# A helical minibinder against a Pseudomonadota aldo/keto reductase

Target aldo/keto reductase, possibly a single domain: MHLSCRRLRTDRLLLWQLHRIDPLVPQDEQFGALKSFLDDGLVENVGLCQVTVDELTAARQVLPISSVQNRYNVLDRESEAVLSECEDKGIVFIAWGPLASGAVVSEPLLAEMAAARGVTPTQIALAWLLRRSNAILPIPGTGSPEHLRENIRGQEIDLTDQEFELLDGGRSLGLLSR

Starting binder, 68 residues: NEFDSDDEKEKRERKKIDLQFYEKKIPILEIMVKQYLEDDEDDEENREIIEMLKLLMSIYLKKMKKLQ

In silico complex, binder last:
Amino acid sequence: MHLSCRRLRTDRLLLWQLHRIDPLVPQDEQFGALKSFLDDGLVENVGLCQVTVDELTAARQVLPISSVQNRYNVLDRESEAVLSECEDKGIVFIAWGPLASGAVVSEPLLAEMAAARGVTPTQIALAWLLRRSNAILPIPGTGSPEHLRENIRGQEIDLTDQEFELLDGGRSLGLLSR
Amino acid sequence: NEFDSDDEKEKRERKKIDLQFYEKKIPILEIMVKQYLEDDEDDEENREIIEMLKLLMSIYLKKMKKLQ
């Protein structure tokens, strides 16, 4: 959680992620300030967090955007259109979200696939995420350091086409995943 | 290759796109590691996040070498 919303800083900021577009400030002023940071060499790259396609499009008319960080996983696809835009435009999509949440660990389809492979439901969810798009940089949220290492090592799980399609389509129906 | 199938053209484009994304993700991971170290390197959760980011970086570097 903390990582997803922080400014990335060094002696000279290599990447600055705008935490959230402020609805009380005109967008042009916010994007103009970010552009001046780039133009003045104060930052080298700018990323956005928790943005819509329209907001990303508006920002890109003002300055280059290096990354977008939004909540996204197999059970939460609200940002699907933003991910597709990032794929099309060569923008890294930092997928933030709880892969060890109660919903993920208790989801029957994930649990069934995990049991068949001797892995965890979170590892299956991460495998799906990585196969969904190489634009994705997964930063899975977890409350346990042990689970973080286990999750990253599970990234080498190679889902079959059938497994991927079931996970990809099953969430859109909702009722099958109860 | 004047007889390239649609499948072969798609595979070449996917490799090119994959390489571009690995090249972009590595610097972002490096920046994230640096920021977590500056925040509080003694915090247990931060140290585990750093270790995860470094493992991801290692994986992506290996995949880049396979594509190159």

The binder lays two helices against the target. Helix 1 runs from the target loops around Gly90 and Asn134 across strands bearing Val92, Leu137 and Leu15. Helix 2 meets target Pro140, Leu148 and the helix carrying Arg149 and Ile152. All structures here are computed, so every effect on binding is a prediction rather than a measurement.

## Helix 1 at the Gly90 and Asn134 loops

Trial 1 makes Phe21Asn and Ile49Glu, and scores far below the starting design. Binder Phe21 originally rests against target Gly90, Ile91, Val92, Asn134 and Ala135, while binder Ile49 only grazes target Leu148. Both swaps replace a hydrophobic side chain with a polar one, but the variant cannot be placed reliably, so its contacts are unknown.

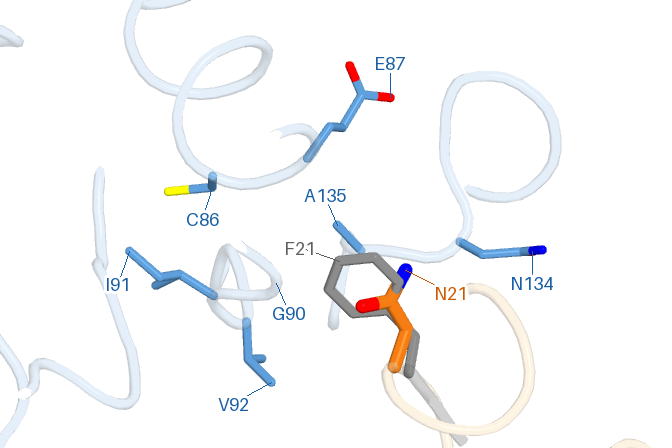
Phe21Asn near target Gly90, Val92 and Asn134, with the old side chain gray, the new one orange and target residues blue. Only one of the repeated predictions is pictured each time, with dashes for its possible hydrogen bonds; a bond that most other predictions lack is treated as absent in the text.

With Phe21Leu, Gln35Glu, Glu45Gln and Leu55Ser in trial 2, the modelled interaction gets weaker. Leucine keeps the phenylalanine's neighbours, but binder Ser55 hardly reaches target Ile152, which the old side chain covered. The pose shifts, and binder Asp39 loses its salt bridge to target Arg6. Reduced hydrophobic packing may contribute.

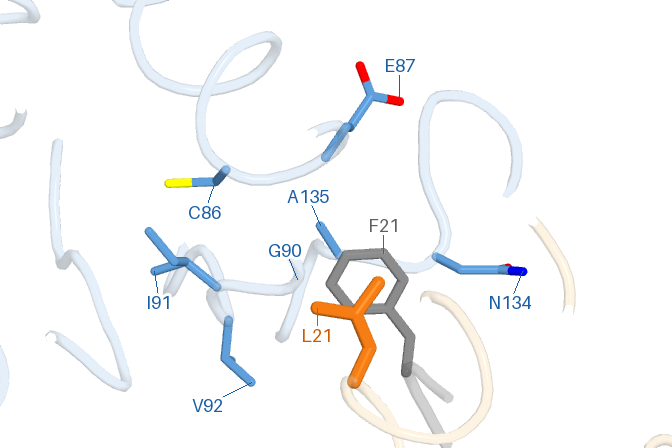
Phe21Leu beside target Gly90, Ile91, Val92, Asn134 and Ala135.

Trial 3, Asp18Asn with Phe21His, scores far below the start. Binder His21 hydrogen-bonds to the backbone of target Glu87 but gives up target Ile91 and Val92. Binder Asn18 keeps a hydrogen bond to target Asn134 while losing the backbone bond and packing. The new polar contact seems a poor substitute.

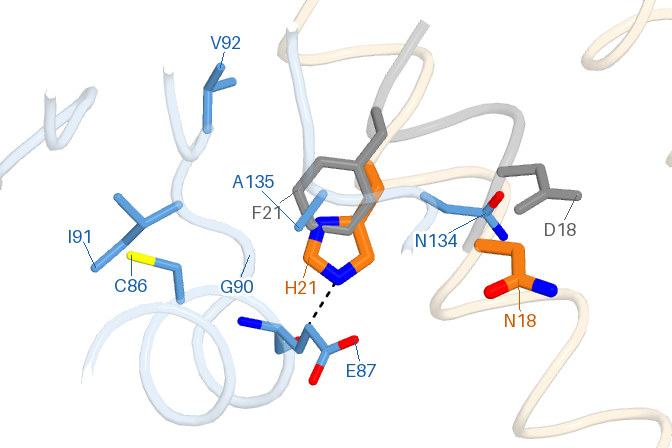
Phe21His and Asp18Asn near target Glu87, Val92 and Asn134.

## The Arg149 edge and the loop patch

Tyr36Val and Glu48Thr, in trial 4, leave the modelled interaction about the same. Binder position 36 has no lasting target contact either way. On helix 2, position 48 exchanges a salt bridge with target Arg149 for contact with target Leu148, suggesting that the bridge is dispensable here or that the packing compensates.

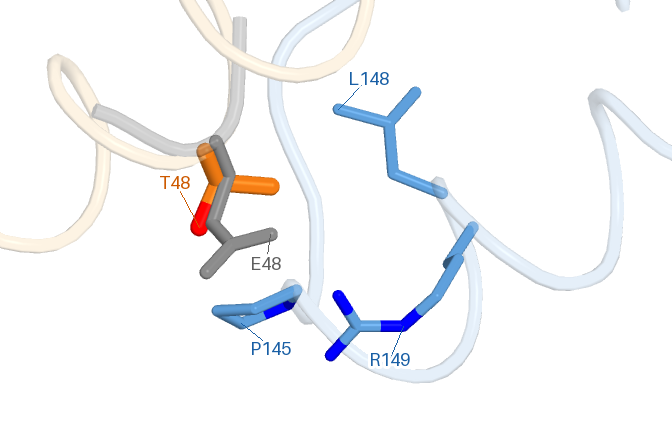
Glu48Thr beside target Pro145, Leu148 and Arg149.

Trial 5 combines Phe21Asn, Tyr36Val, Leu37Glu and Glu48Thr, and scores far below the start. No dependable pose emerges. Since Tyr36Val and Glu48Thr were tolerated together, suspicion falls on the other swaps, especially Phe21Asn, because binder Leu37 had no regular target partner.

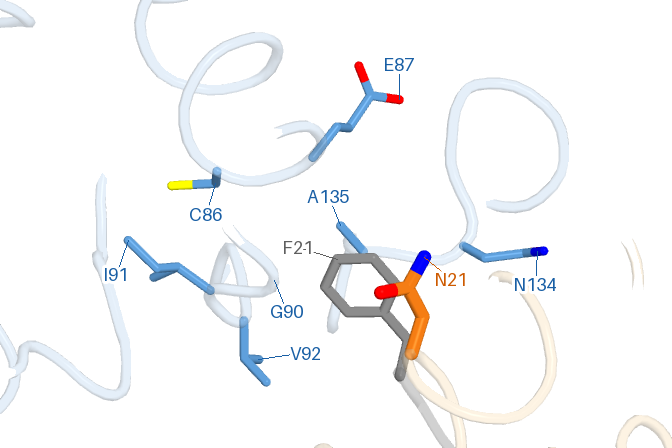
Phe21Asn near target Ile91, Val92 and Ala135.

In trial 6, Phe21Asn, Lys24Met, Ile49Met and Ile59Met make the modelled interaction weaker. Binder Asn21 retains only target Val92 and Ala135, and binder Met24 trades a hydrogen bond to target Gly90 for packing on target Asn45 and Val92. Binder Met49 reaches target Pro140, Pro145 and Leu148. These additions may partly offset the missing ring.

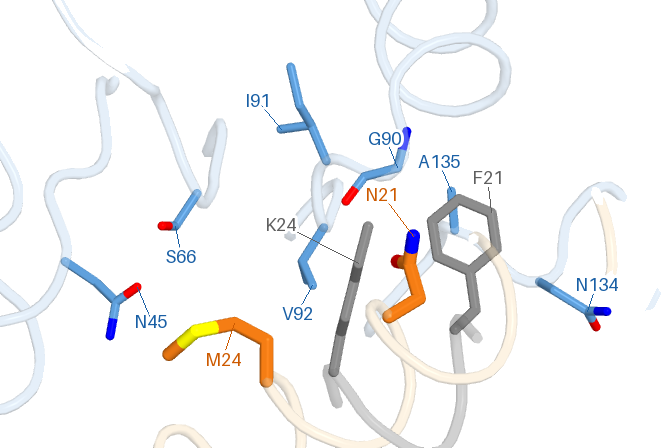
Phe21Asn and Lys24Met among target Asn45, Gly90, Val92 and Ala135.

Trial 7 brings Lys16Ala, Phe21Asn, Glu38Ala and Lys54Glu, and the modelled interaction gets much weaker. Binder positions 16, 38 and 54 had little or no contact to lose. Binder Asn21 touches only target Asn134, and nearby binder Asp18 and Lys25 lose hydrogen bonds to that residue. The ring may help hold this stretch in place.

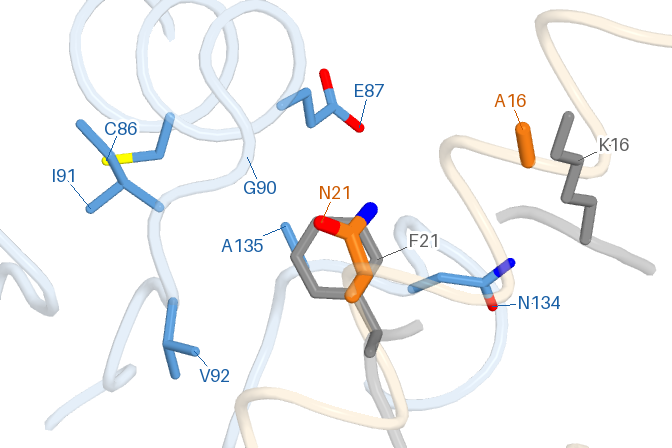
Phe21Asn and Lys16Ala, shown with target Gly90, Val92 and Asn134.

Phe21Asn, Ile31Ala, Tyr36Val and Asp39Ser put trial 8 far below the start. Binder Ala31 still meets target Leu14 and Leu15, but uncharged Ser39 cannot keep the salt bridge to target Arg6. Binder Asn21 again contacts only target Asn134, so helix 1 loses contacts at both ends of its binding face.

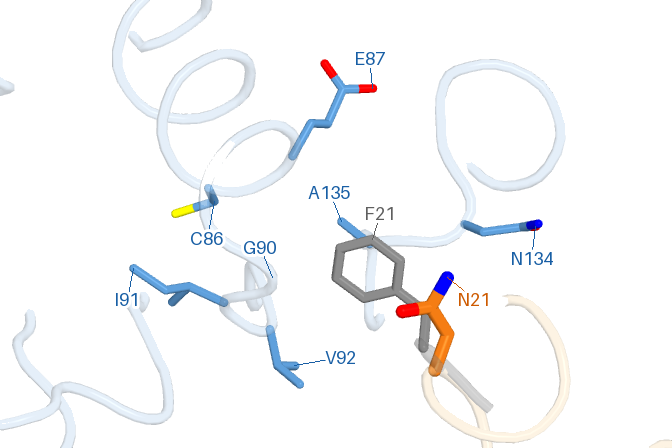
Phe21Asn beside target Glu87, Gly90 and Asn134.

Trial 9 pairs Phe21Asn with Asp39Ser and also scores far below the start. Most packing at binder position 21 disappears, as does the bridge to target Arg6. A new salt bridge from binder Asp40 to target Arg9 apparently cannot make up for them.

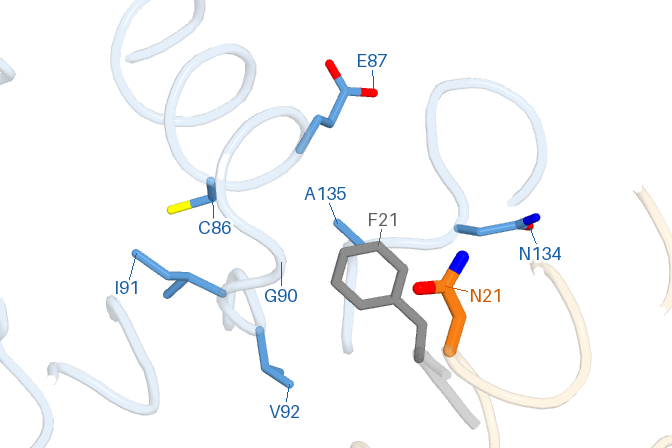
Phe21Asn near target Val92, Asn134 and Ala135.

## Both helices around target Leu137

Trial 10 makes Ile59Met and Tyr60Phe, and scores above the start. Late in helix 2, the longer Met59 settles against target Leu130 and Gln155, where isoleucine only brushed the surface. Binder Phe60 keeps target Leu137 while shedding a hydroxyl, which may suit that nonpolar neighbour. Neither swap is isolated, and both carry forward in the best design so far.

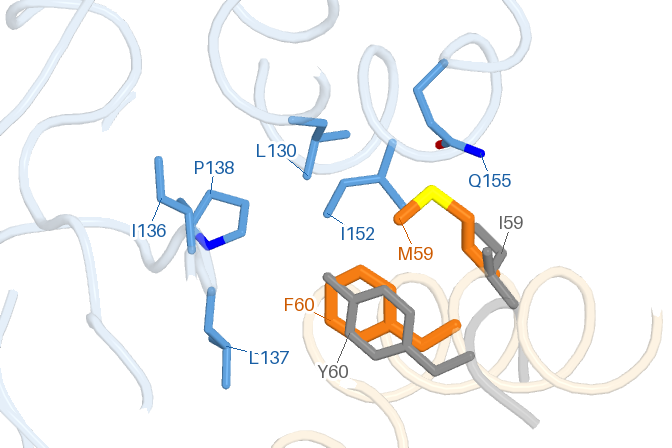
Tyr60Phe and Ile59Met beside target Leu130, Leu137 and Gln155.

With Lys25Leu, Ile31Val, Met59Leu and Phe60Asp in trial 11, the modelled interaction gets much weaker. The variant has no trustworthy placement. Leucine cannot reproduce binder Lys25's hydrogen bonds to target Asn134 and Ile136, and binder Asp60 would put a charge beside target Leu137, but the cause remains uncertain.

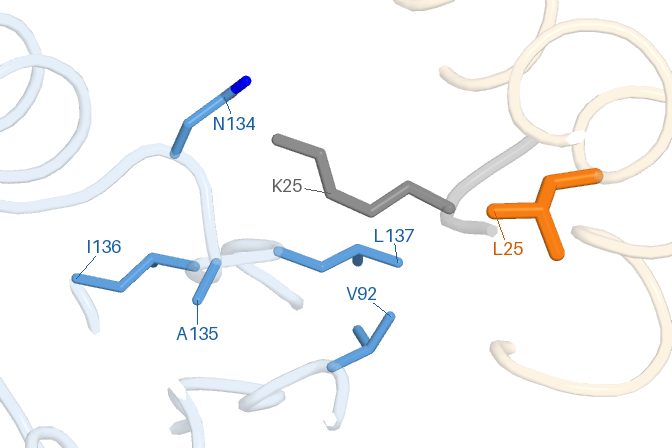
Lys25Leu, laid onto the earlier design's pose, near target Val92, Asn134 and Leu137.

Trial 12, with Phe21Asn, Ile31Met, Tyr36Val and Asp39Ser, scores far below the best design so far. Binder position 31 moves from target Leu14 to Leu15. As in trial 9, binder Asn21 keeps only target Asn134 and the bridge to target Arg6 goes, which probably matters more.

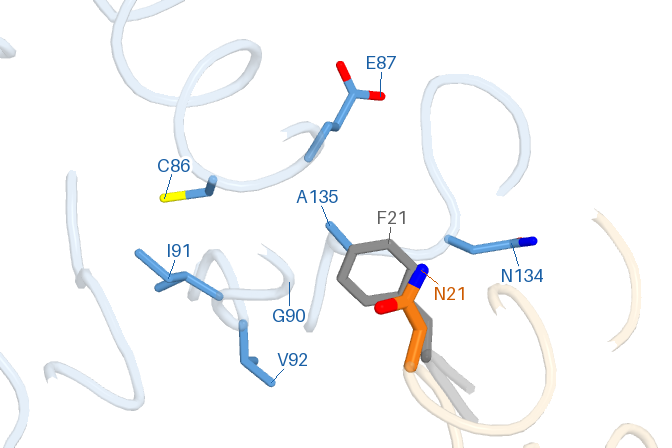
Phe21Asn among target Gly90, Ile91 and Asn134.

## The Pro140 to Arg149 surface and the strand face

Trial 13 makes Lys25Ile, Ile31Ala, Met52Glu and Lys63Arg, and the modelled interaction gets stronger. On helix 2, Glu52 keeps methionine's contacts with target Pro140, Leu148 and Arg149. It adds contact with target His147, a hydrogen bond to the Leu148 backbone and a salt bridge to Arg149. Binder Arg63 pairs with target Glu156, where lysine had no stable partner.

On helix 1, Ile25 keeps target Val92 and Leu137 without lysine's hydrogen bonds, and position 31 moves from target Leu14 to Leu8. In the shifted pose, binder Glu30 also bridges to target Arg12. Better charge pairing plausibly helps, though no single swap can take the credit. All four carry forward.

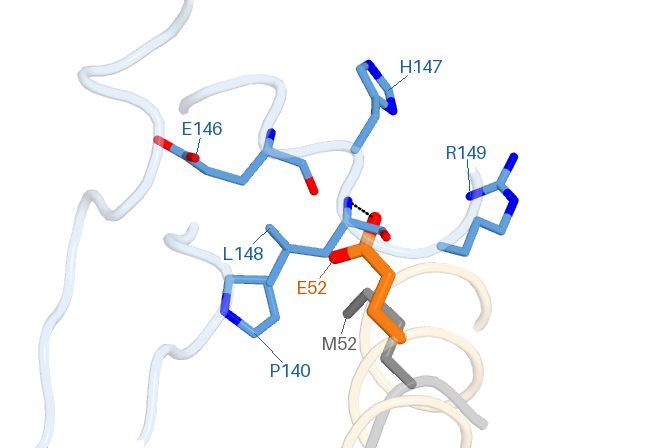
Met52Glu beside target Pro140, His147, Leu148 and Arg149.

Phe21Asn and Glu48Thr, in trial 14, score below the best design so far. Binder Asn21 holds target Asn134 and Ala135 but loses target Glu87 and Gly90 through Val92. The pose shifts, and binder Thr48 leaves target Arg149 for Gly143 and Pro145. Trial 4 makes the lost ring the likelier cause, although the surrounding sequence now differs.

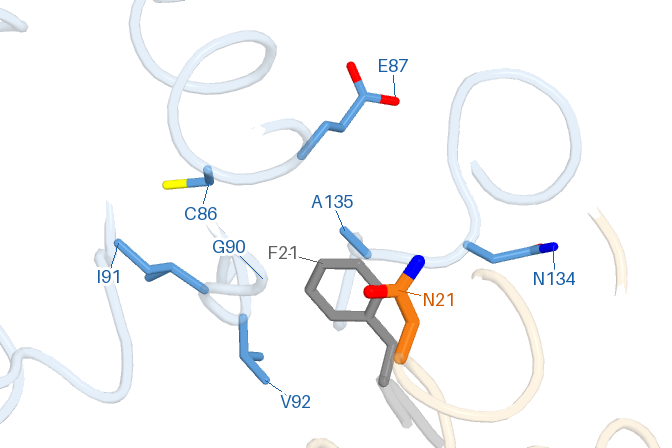
Phe21Asn near target Glu87, Val92, Asn134 and Ala135.

In trial 15, Ile28Lys, Ile49Leu, Glu51Gln and Leu56Phe make the modelled interaction much weaker. No reliable pose is found. Binder Ile28 had nestled among target Leu13, Leu15, Val92 and Leu137, where a charge is probably costly. Binder Gln51 cannot retain the salt bridge to target Arg153, and binder Phe56 might crowd target Pro138 and Ile152.

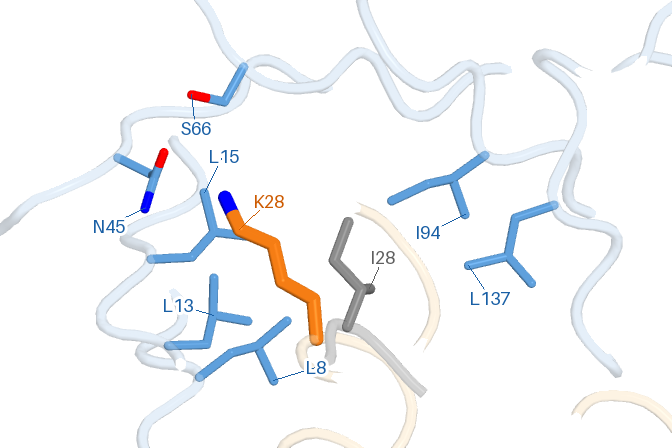
Ile28Lys, laid onto the earlier design's pose, among target Leu13, Leu15 and Leu137.

Trial 16 combines Ile25Leu, Glu30Trp, Glu52Trp and Phe60Val, and scores far below the best design so far. The tryptophans remove the salt bridges to target Arg12 and Arg149, and the smaller binder Val60 loses target Pro138. In a shifted pose, binder Trp52 reaches target Leu126 and Ile152 and hydrogen-bonds to the Pro138 backbone, apparently too little compensation.

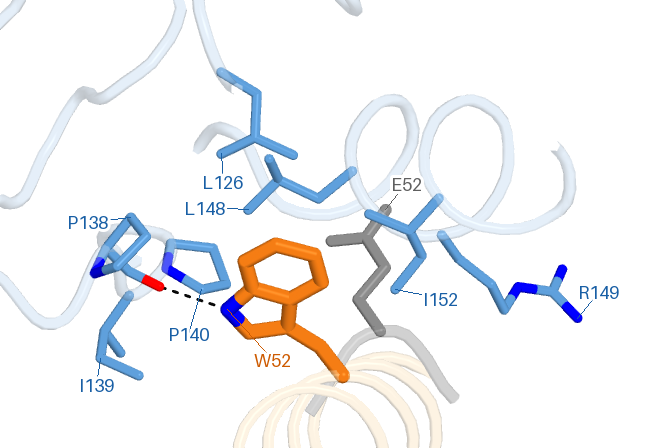
Glu52Trp among target Leu126, Pro138, Arg149 and Ile152.

## The whole interface

The best design overall comes from trial 13 and scores far above the start, with a confidently predicted interface. It carries Lys25Ile, Ile31Ala, Met52Glu, Ile59Met, Tyr60Phe and Lys63Arg.

Final binder: NEFDSDDEKEKRERKKIDLQFYEKIIPILEAMVKQYLEDDEDDEENREIIEELKLLMSMFLKRMKKLQ

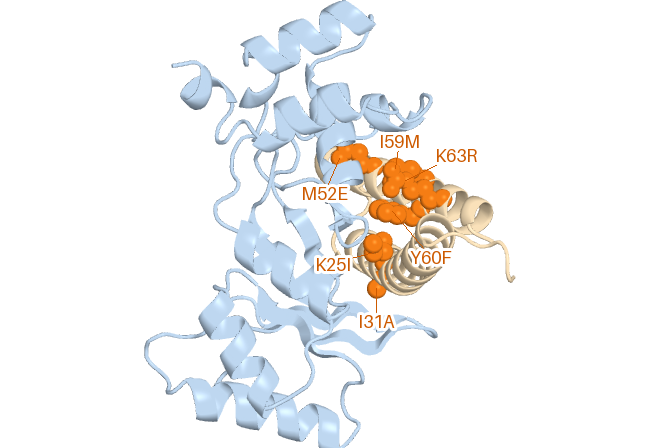
The final complex, with the target pale blue, the binder pale orange and side chains that differ from the start as orange spheres.

The predictions favor a hydrophobic centre. On helix 1, that means phenylalanine at 21 between the target's Gly90 and Asn134 loops, and isoleucines at 25 and 28 over target Val92 and Leu137. On helix 2, Leu56 and Phe60 cover target Pro138, and Met59 reaches target Leu130.

Around this centre they favor complementary charges: binder Glu30 for target Arg12, Glu52 for Arg149, Glu51 for Arg153 and Arg63 for Glu156. Binder positions 36 and 48 appear more tolerant, at least in the starting design.

They disfavor replacing binder Phe21, especially with a polar residue, placing charges at 28 or 60, and trading the acids at 30 and 52 for bulky aromatics. Every swap comes in combination with others, so each positional preference remains an inference.